Designing a nanobody against a SixA phosphatase family protein

The target is a SixA phosphatase family protein from Thermoproteaceae.

Target sequence: MAEVLHSGKARARQTAEIFSRRLGAPVRKVDGLAPNDDPRIWASRAEALAADVMLVGHLPHLSRLASLLLVGDPQREVVKFRYSGVARLERGEAGWRLAWYVTPDIAP

Starting nanobody, numbered sequentially rather than by an antibody scheme: QVQLQESGGGLVQAGGSLRLSCTYSGQSFSNYYMGWFRQAPGKERETVATIASYDGYAQYADAVKGRFTISRDNAKDTVYLEMNSLKPEDTAVYYCASRSATRLGGYYDNWGQGTQVTVSS

Co-folded model of the target and the binder:
């Protein structure tokens, strides 16, 4: 894990700092993770990733982003995020897939 | 048919700078993710920097953060790599590559022929 990126809002920053310590990865504020930001911003950035990152953000944005990557439609919910859930998405030859989804109380 | 041509490589002393260019020939340059990659003799090719198609967000390998800058000019169908504070370990053939942004996922599948960068002590 190269970085933990967050929206800058207090809850997201605090969560990102907890994961940074557990994963041994630096934390950084980025634009584009606010609750109502355009999901195409981070969809395009994710498609261009040079390394693995964790994005710490908010609903509905995270749900729309996951839907856009997984099925190409930000309005078609395919991951139902619950409080503090973590989803791993992987980019492959044929598209993106959901590798796993966990809550923080069972996350590694 | 997409073609990529790198230029701007050469010999430079450690601490020096170079600017690489990659010209894209084809349709719809703005619909492509672009990246710079490098391969040193006897090593596997590695990612140097990538740039998103939607907003030009740049991402870098750890080894080059703070020293290299990727940018793109959609009006000239060109992507650049500004390389500053060069080190001998940056010596490699540098490749430009593209990947379509109109589909989800996939690999970089269009590659240039490469340009040599040599950094002497």

Every structure and outcome here is a computed prediction, plausible but untested by experiment.

1. Would replacing the starting nanobody with the p.Thr50Val/p.Tyr107His variant improve our hit? No, it is predicted to be a lateral change. In CDR2, valine lacks the hydroxyl that hydrogen bonds to the backbone of target Ala48, but it rests against that residue and Leu49. In CDR3, histidine keeps tyrosine's contact with target Glu93 and adds a hydrogen bond. Gains and losses may cancel, and the starting design remains the incumbent.

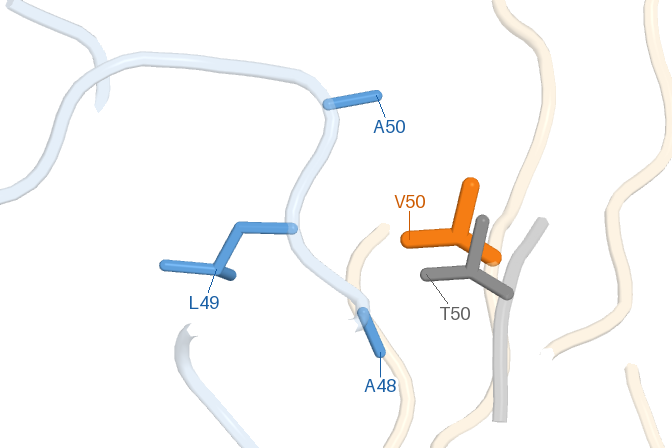
The p.Thr50Val swap, with the old side chain gray, the new one orange, and target Ala48, Leu49 and Ala50 blue. The close-ups each come from a single predicted structure, whose polar contacts are dashed; the text counts only contacts that most of the models share.

2. Is binding impaired by p.Leu104Tyr/p.Gly105Ser? Yes, predicted binding is impaired. In the incumbent's CDR3, Leu104 leans on target Leu69, and the Gly105 backbone hydrogen bonds to target Glu47. The variant cannot be placed reliably on the target. Both swaps add bulk and may crowd the loop, but neither can be blamed alone.

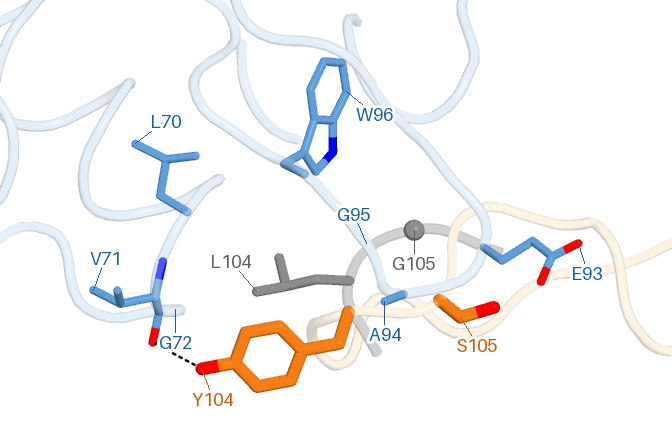
The p.Leu104Tyr/p.Gly105Ser swaps near target Leu70 to Gly72 and Glu93 to Trp96.

3. Is binding enhanced by p.Leu104Trp alone? No, it is modelled as diminished. Leucine's contact with target Leu69 gives way to an uncertain binding arrangement. A broad, rigid ring may fit this spot poorly, however hydrophobic it is.

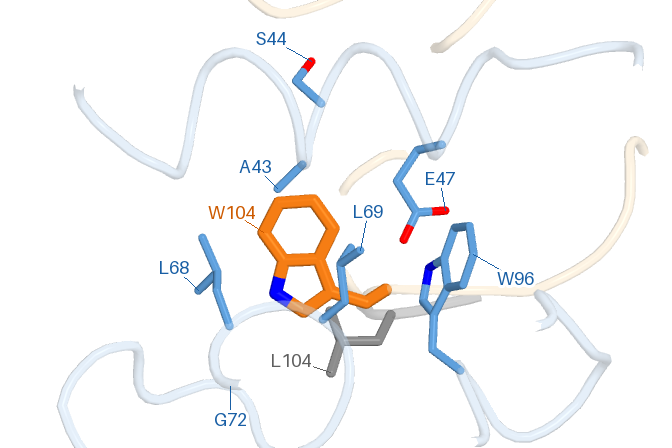
The p.Leu104Trp swap near target Glu47, Leu69 and Trp96.

4. Is p.Asp55Ala expected to raise or reduce affinity? It is expected to reduce it sharply. Asp55 in CDR2 forms a salt bridge with Arg45 on a target helix. Alanine has no charge to offer, and no dependable complex emerges, suggesting that the bridge is an important anchor.

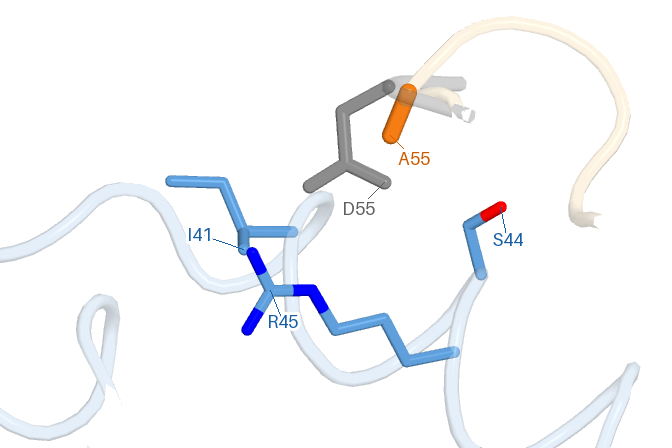
The p.Asp55Ala variant overlaid on the incumbent's pose, with target Ile41, Ser44 and Arg45.

5. Does the p.Asp55Tyr variant hold the target more tightly? Seemingly not; its predicted grip loosens greatly, and its position becomes uncertain. An aromatic ring can stack against arginine, but here it appears no substitute for the salt bridge to target Arg45. Small and large neutral residues both fare badly, which points to charge. Asp55 stays.

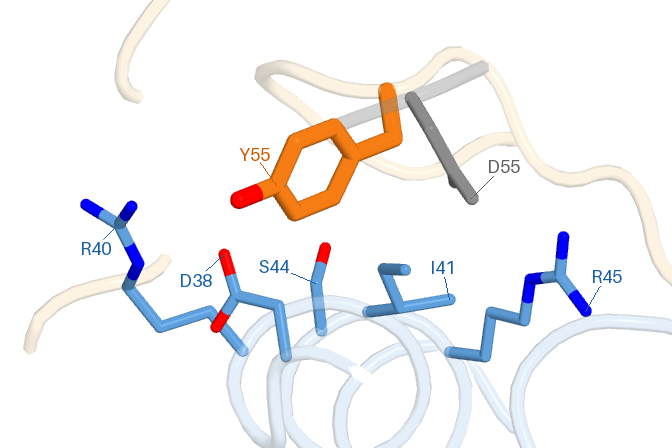
The p.Asp55Tyr variant overlaid on the incumbent's pose, with target Asp38, Ile41 and Arg45.

6. Would trading the incumbent for p.Ile51Leu/p.Tyr54Ala improve our hit? No, the computed result is a sideways step, so neither CDR2 swap is kept. Residue 51 only grazes target Ala48 either way. Tyr54 hydrogen bonds to target Asp38 and, through its backbone, Ser44, while lying against Arg40, Ile41 and Ser44. Alanine makes no lasting contact. The ring may matter less than it appears, or new contacts elsewhere, such as binder Gly106 with target Arg91, may compensate.

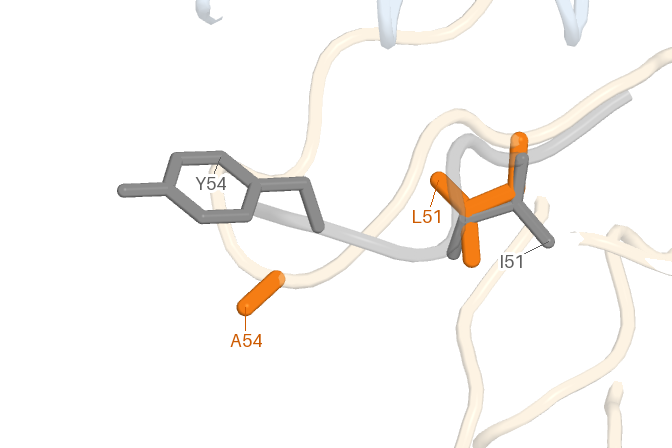
The p.Ile51Leu/p.Tyr54Ala swaps, with the old binder overlaid on the new pose and no target residue near enough to draw.

7. Does p.Arg99Asn impair binding? Yes, severely, according to the prediction. Arg99 in CDR3 lies against target Glu47, forming a salt bridge with its side chain and a hydrogen bond to its backbone. Short, neutral asparagine yields no convincing complex, probably because this position needs reach and positive charge.

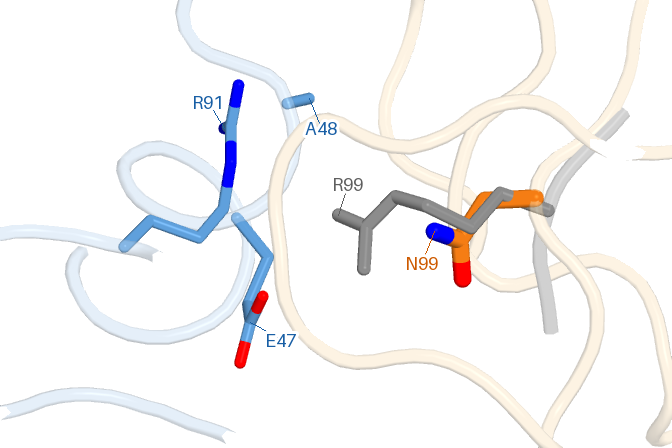
The p.Arg99Asn variant overlaid on the incumbent's pose, with target Glu47, Ala48 and Arg91.

8. Is binding enhanced by p.Tyr54Met/p.Leu104Arg? Yes, predicted binding is greatly enhanced, and this becomes the incumbent. Where leucine meets only target Leu69, Arg104 lies along Leu69, Val71 and Gly72 and hydrogen bonds to the backbones of Leu69 and Leu70. These sit near a helix end, where free carbonyls typically welcome a positive hydrogen bond donor. Met54 retains only tyrosine's packing against target Ser44. Arginine looks the likelier contributor, though this round does not separate the swaps.

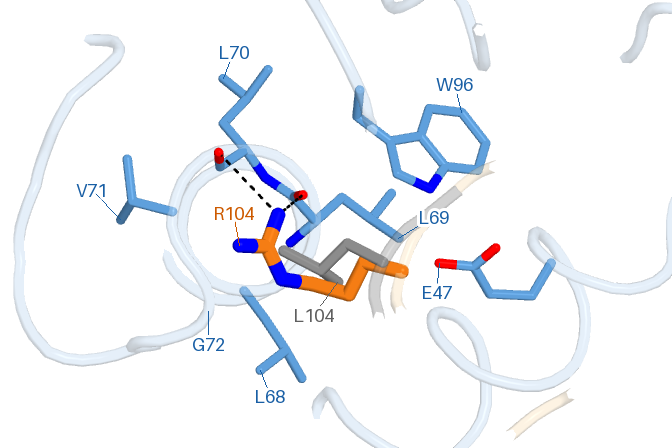
The p.Leu104Arg swap beside target Leu69, Leu70, Val71 and Gly72.

9. Should p.Arg99Lys enhance or reduce affinity? It is expected to enhance it, and the swap is carried forward. Lysine preserves the salt bridge and backbone hydrogen bond with target Glu47 and now also rests against target Arg91. That neighbor's positive charge remains close, but lysine's smaller tip may be easier to accommodate beside it.

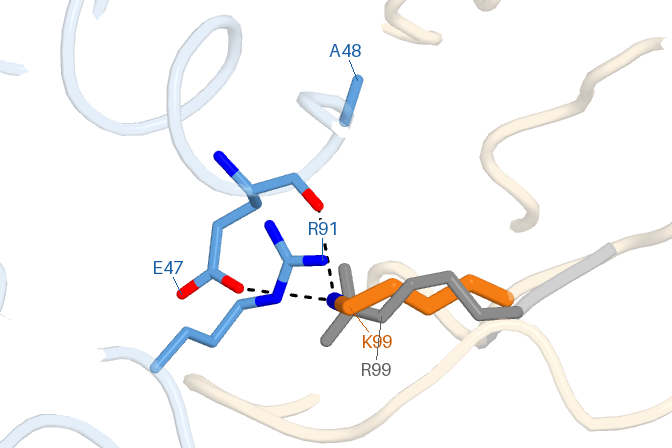
The p.Arg99Lys swap with target Glu47, Ala48 and Arg91.

10. Does the p.Tyr57Met/p.Arg103His variant hold on more tightly? Seemingly not; its modelled grip loosens. In CDR2, methionine keeps tyrosine's contacts with target Trp42 and Arg45 and reaches Val30, but loses the hydrogen bond to Arg28. Binder residue 103 merely brushes target Glu47 before and after. The missing hydroxyl is a plausible cause, though untested alone, and both swaps are dropped.

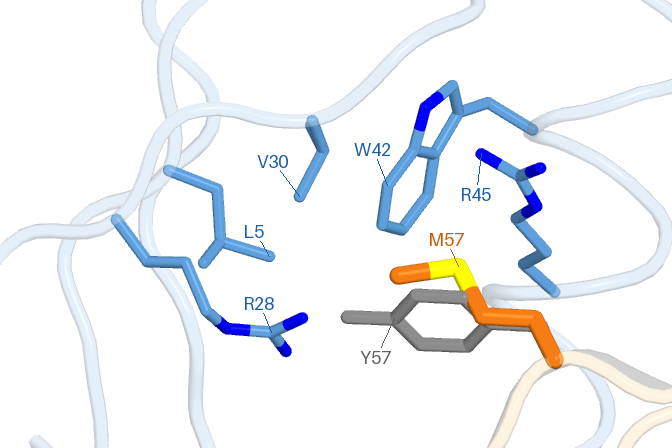
The p.Tyr57Met swap among target Arg28, Val30, Trp42 and Arg45.

11. Would moving to p.Arg104Asn/p.Gly106Glu improve our hit? No, it is a major predicted setback, with no trustworthy placement on the target. Asparagine is probably too short to copy arginine's bonds to target Leu69 and Leu70. The incumbent's Gly106 uses its backbone to hydrogen bond with target Arg91 and Gly92, a close approach that glutamate could obstruct. Either swap might be responsible.

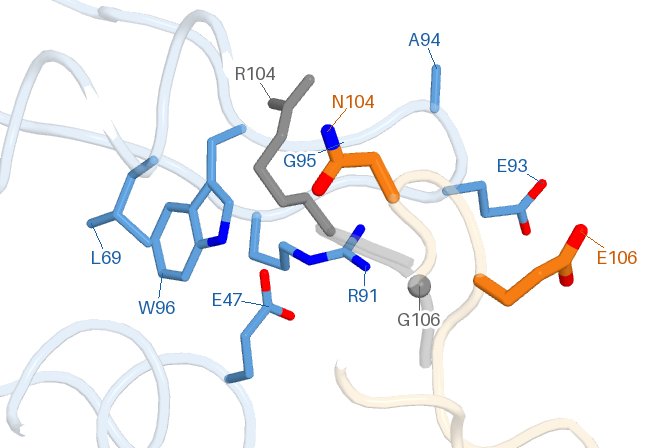
The p.Arg104Asn/p.Gly106Glu swaps near target Glu47, Leu69, Arg91 and Glu93.

12. Is binding impaired by p.Ile51Glu/p.Tyr57Lys? Yes, it is predicted to be badly impaired, and no clear binding mode emerges. Ile51 hardly reaches target Ala48, so a charge there may instead disturb the nanobody's own fold. Lys57 removes the ring lying against target Trp42 and could repel Arg28 and Arg45. These effects cannot be separated.

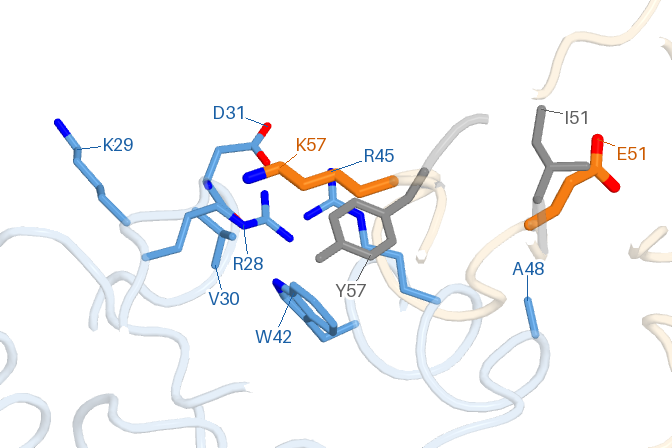
The p.Ile51Glu/p.Tyr57Lys variant overlaid on the incumbent's pose, with target Arg28, Trp42, Arg45 and Ala48.

13. Does p.Tyr107Asn enhance binding? No, computed binding is essentially unaltered. Tyrosine covers Gly92 and Glu93 in a target loop and hydrogen bonds to the Glu93 backbone. Asparagine gives up the packing but makes its own hydrogen bond to Glu93, which may be enough. The incumbent keeps Tyr107.

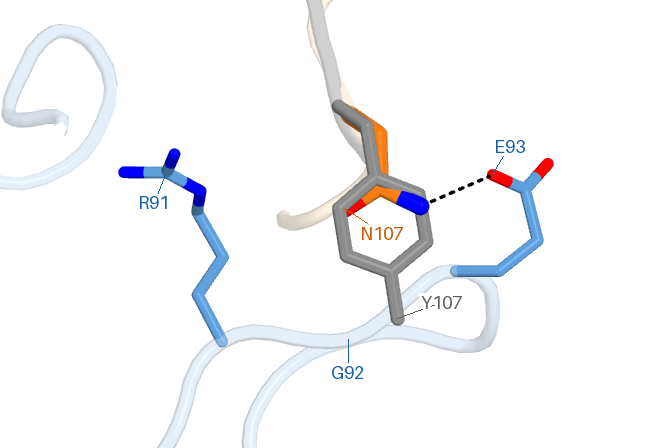
The p.Tyr107Asn swap beside target Arg91, Gly92 and Glu93.

14. Is p.Tyr33Asp expected to strengthen or weaken binding? It is expected to strengthen it, and joins the incumbent. In CDR1, tyrosine touches target Glu47 and Ala48, whereas aspartate touches only Ala48. Binder Lys99 also gains packing against target Glu47. The smaller, acidic residue might help position that lysine, but the contacts do not fully explain the gain.

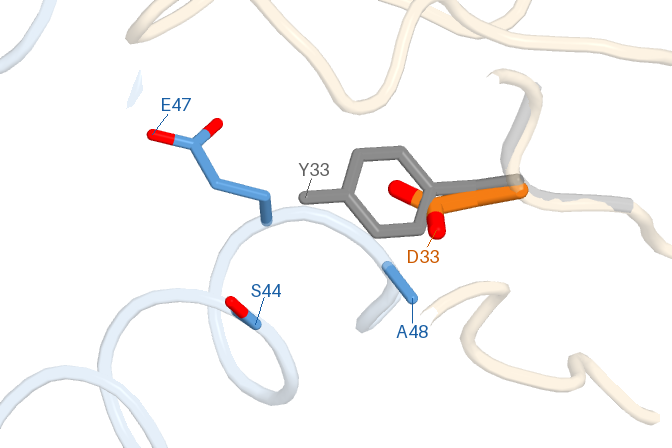
The p.Tyr33Asp swap with target Ser44, Glu47 and Ala48.

15. Does the p.Asp55Glu/p.Tyr107Asn variant grip the target more firmly? Seemingly not; its predicted hold weakens. Glu55 keeps the salt bridge to target Arg45 but loses aspartate's packing against it. Unlike tyrosine, Asn107 only skims target Arg91 to Glu93, and it lacks the hydrogen bond seen in round 13. Both sites may contribute, and the incumbent stands.

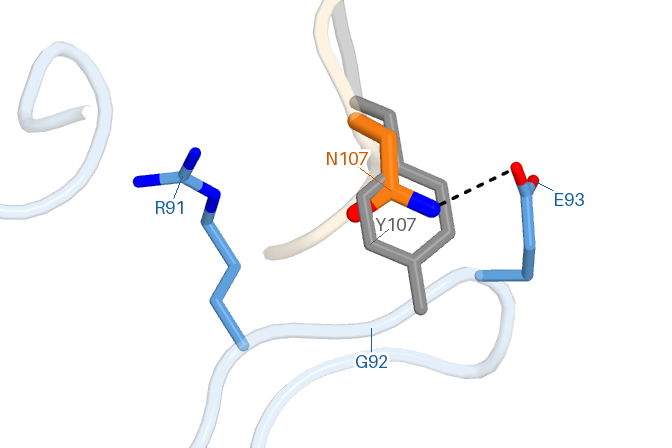
The p.Tyr107Asn swap from this pair, with target Arg91, Gly92 and Glu93.

16. Would exchanging the incumbent for p.Gly105Pro improve our hit? No, the prediction is a large setback, leaving the complex unresolved. The Gly105 backbone hydrogen bonds to target Glu47. Proline has no amide hydrogen to donate and restricts the backbone, so it probably disrupts both that bond and the shape of CDR3.

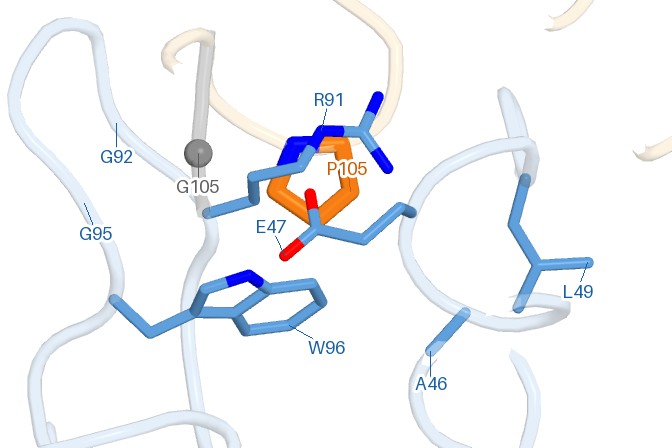
The p.Gly105Pro variant overlaid on the incumbent's pose, with target Glu47, Arg91, Gly92 and Trp96.

17. Is binding impaired by p.Asp55Glu alone? Yes, it is modelled as impaired, so Asp55 stays. Like aspartate, glutamate here both touches target Arg45 and forms a salt bridge with it, so the contacts do not explain the loss. Its longer, more flexible side chain may cost more to hold in place.

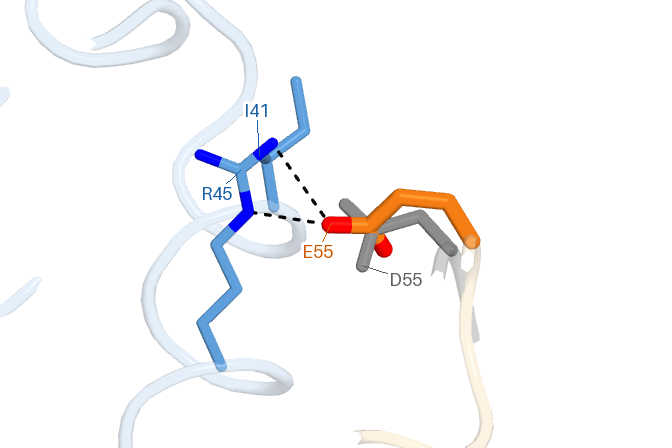
The p.Asp55Glu swap with target Ile41 and Arg45.

The best design overall is p.Tyr33Asp/p.Tyr54Met/p.Arg99Lys/p.Leu104Arg, built in rounds 8, 9 and 14. It is predicted to be far better than the start, with a confidently modelled interface.

Final sequence: QVQLQESGGGLVQAGGSLRLSCTYSGQSFSNYDMGWFRQAPGKERETVATIASMDGYAQYADAVKGRFTISRDNAKDTVYLEMNSLKPEDTAVYYCASKSATRRGGYYDNWGQGTQVTVSS

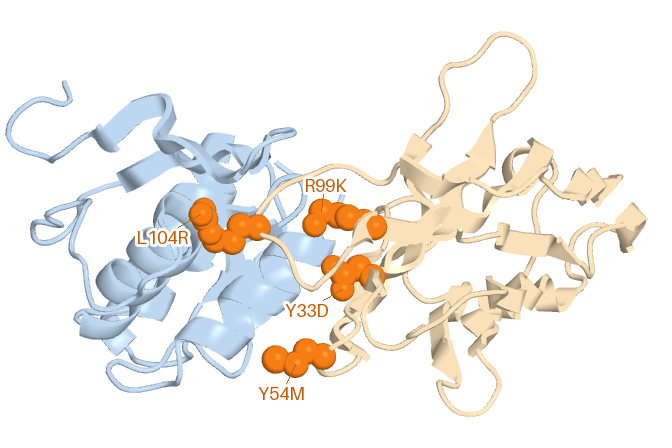
The whole final complex, with the target pale blue, the binder pale orange and side chains that differ from the start as orange spheres.

The predictions favor a binder with well-placed charges: aspartate at 55 for target Arg45, lysine ahead of arginine at 99 for target Glu47, and arginine at 104, introduced together with Met54, for the backbone of target Leu69 and Leu70. They also favor keeping binder Gly105 and Gly106, whose backbones bond directly to the target, and Tyr57, which combines packing with a hydrogen bond, although 57 and 106 are only tested in paired swaps. Aspartate is preferred to tyrosine at binder position 33, while 50, 54 and 107 appear more tolerant.

In the binder, the predictions argue against neutralizing or lengthening Asp55, putting a short neutral residue at 99, placing aromatic rings at 104, or stiffening 105 with proline. Across this interface, suitable charge and reach appear to matter more than added bulk.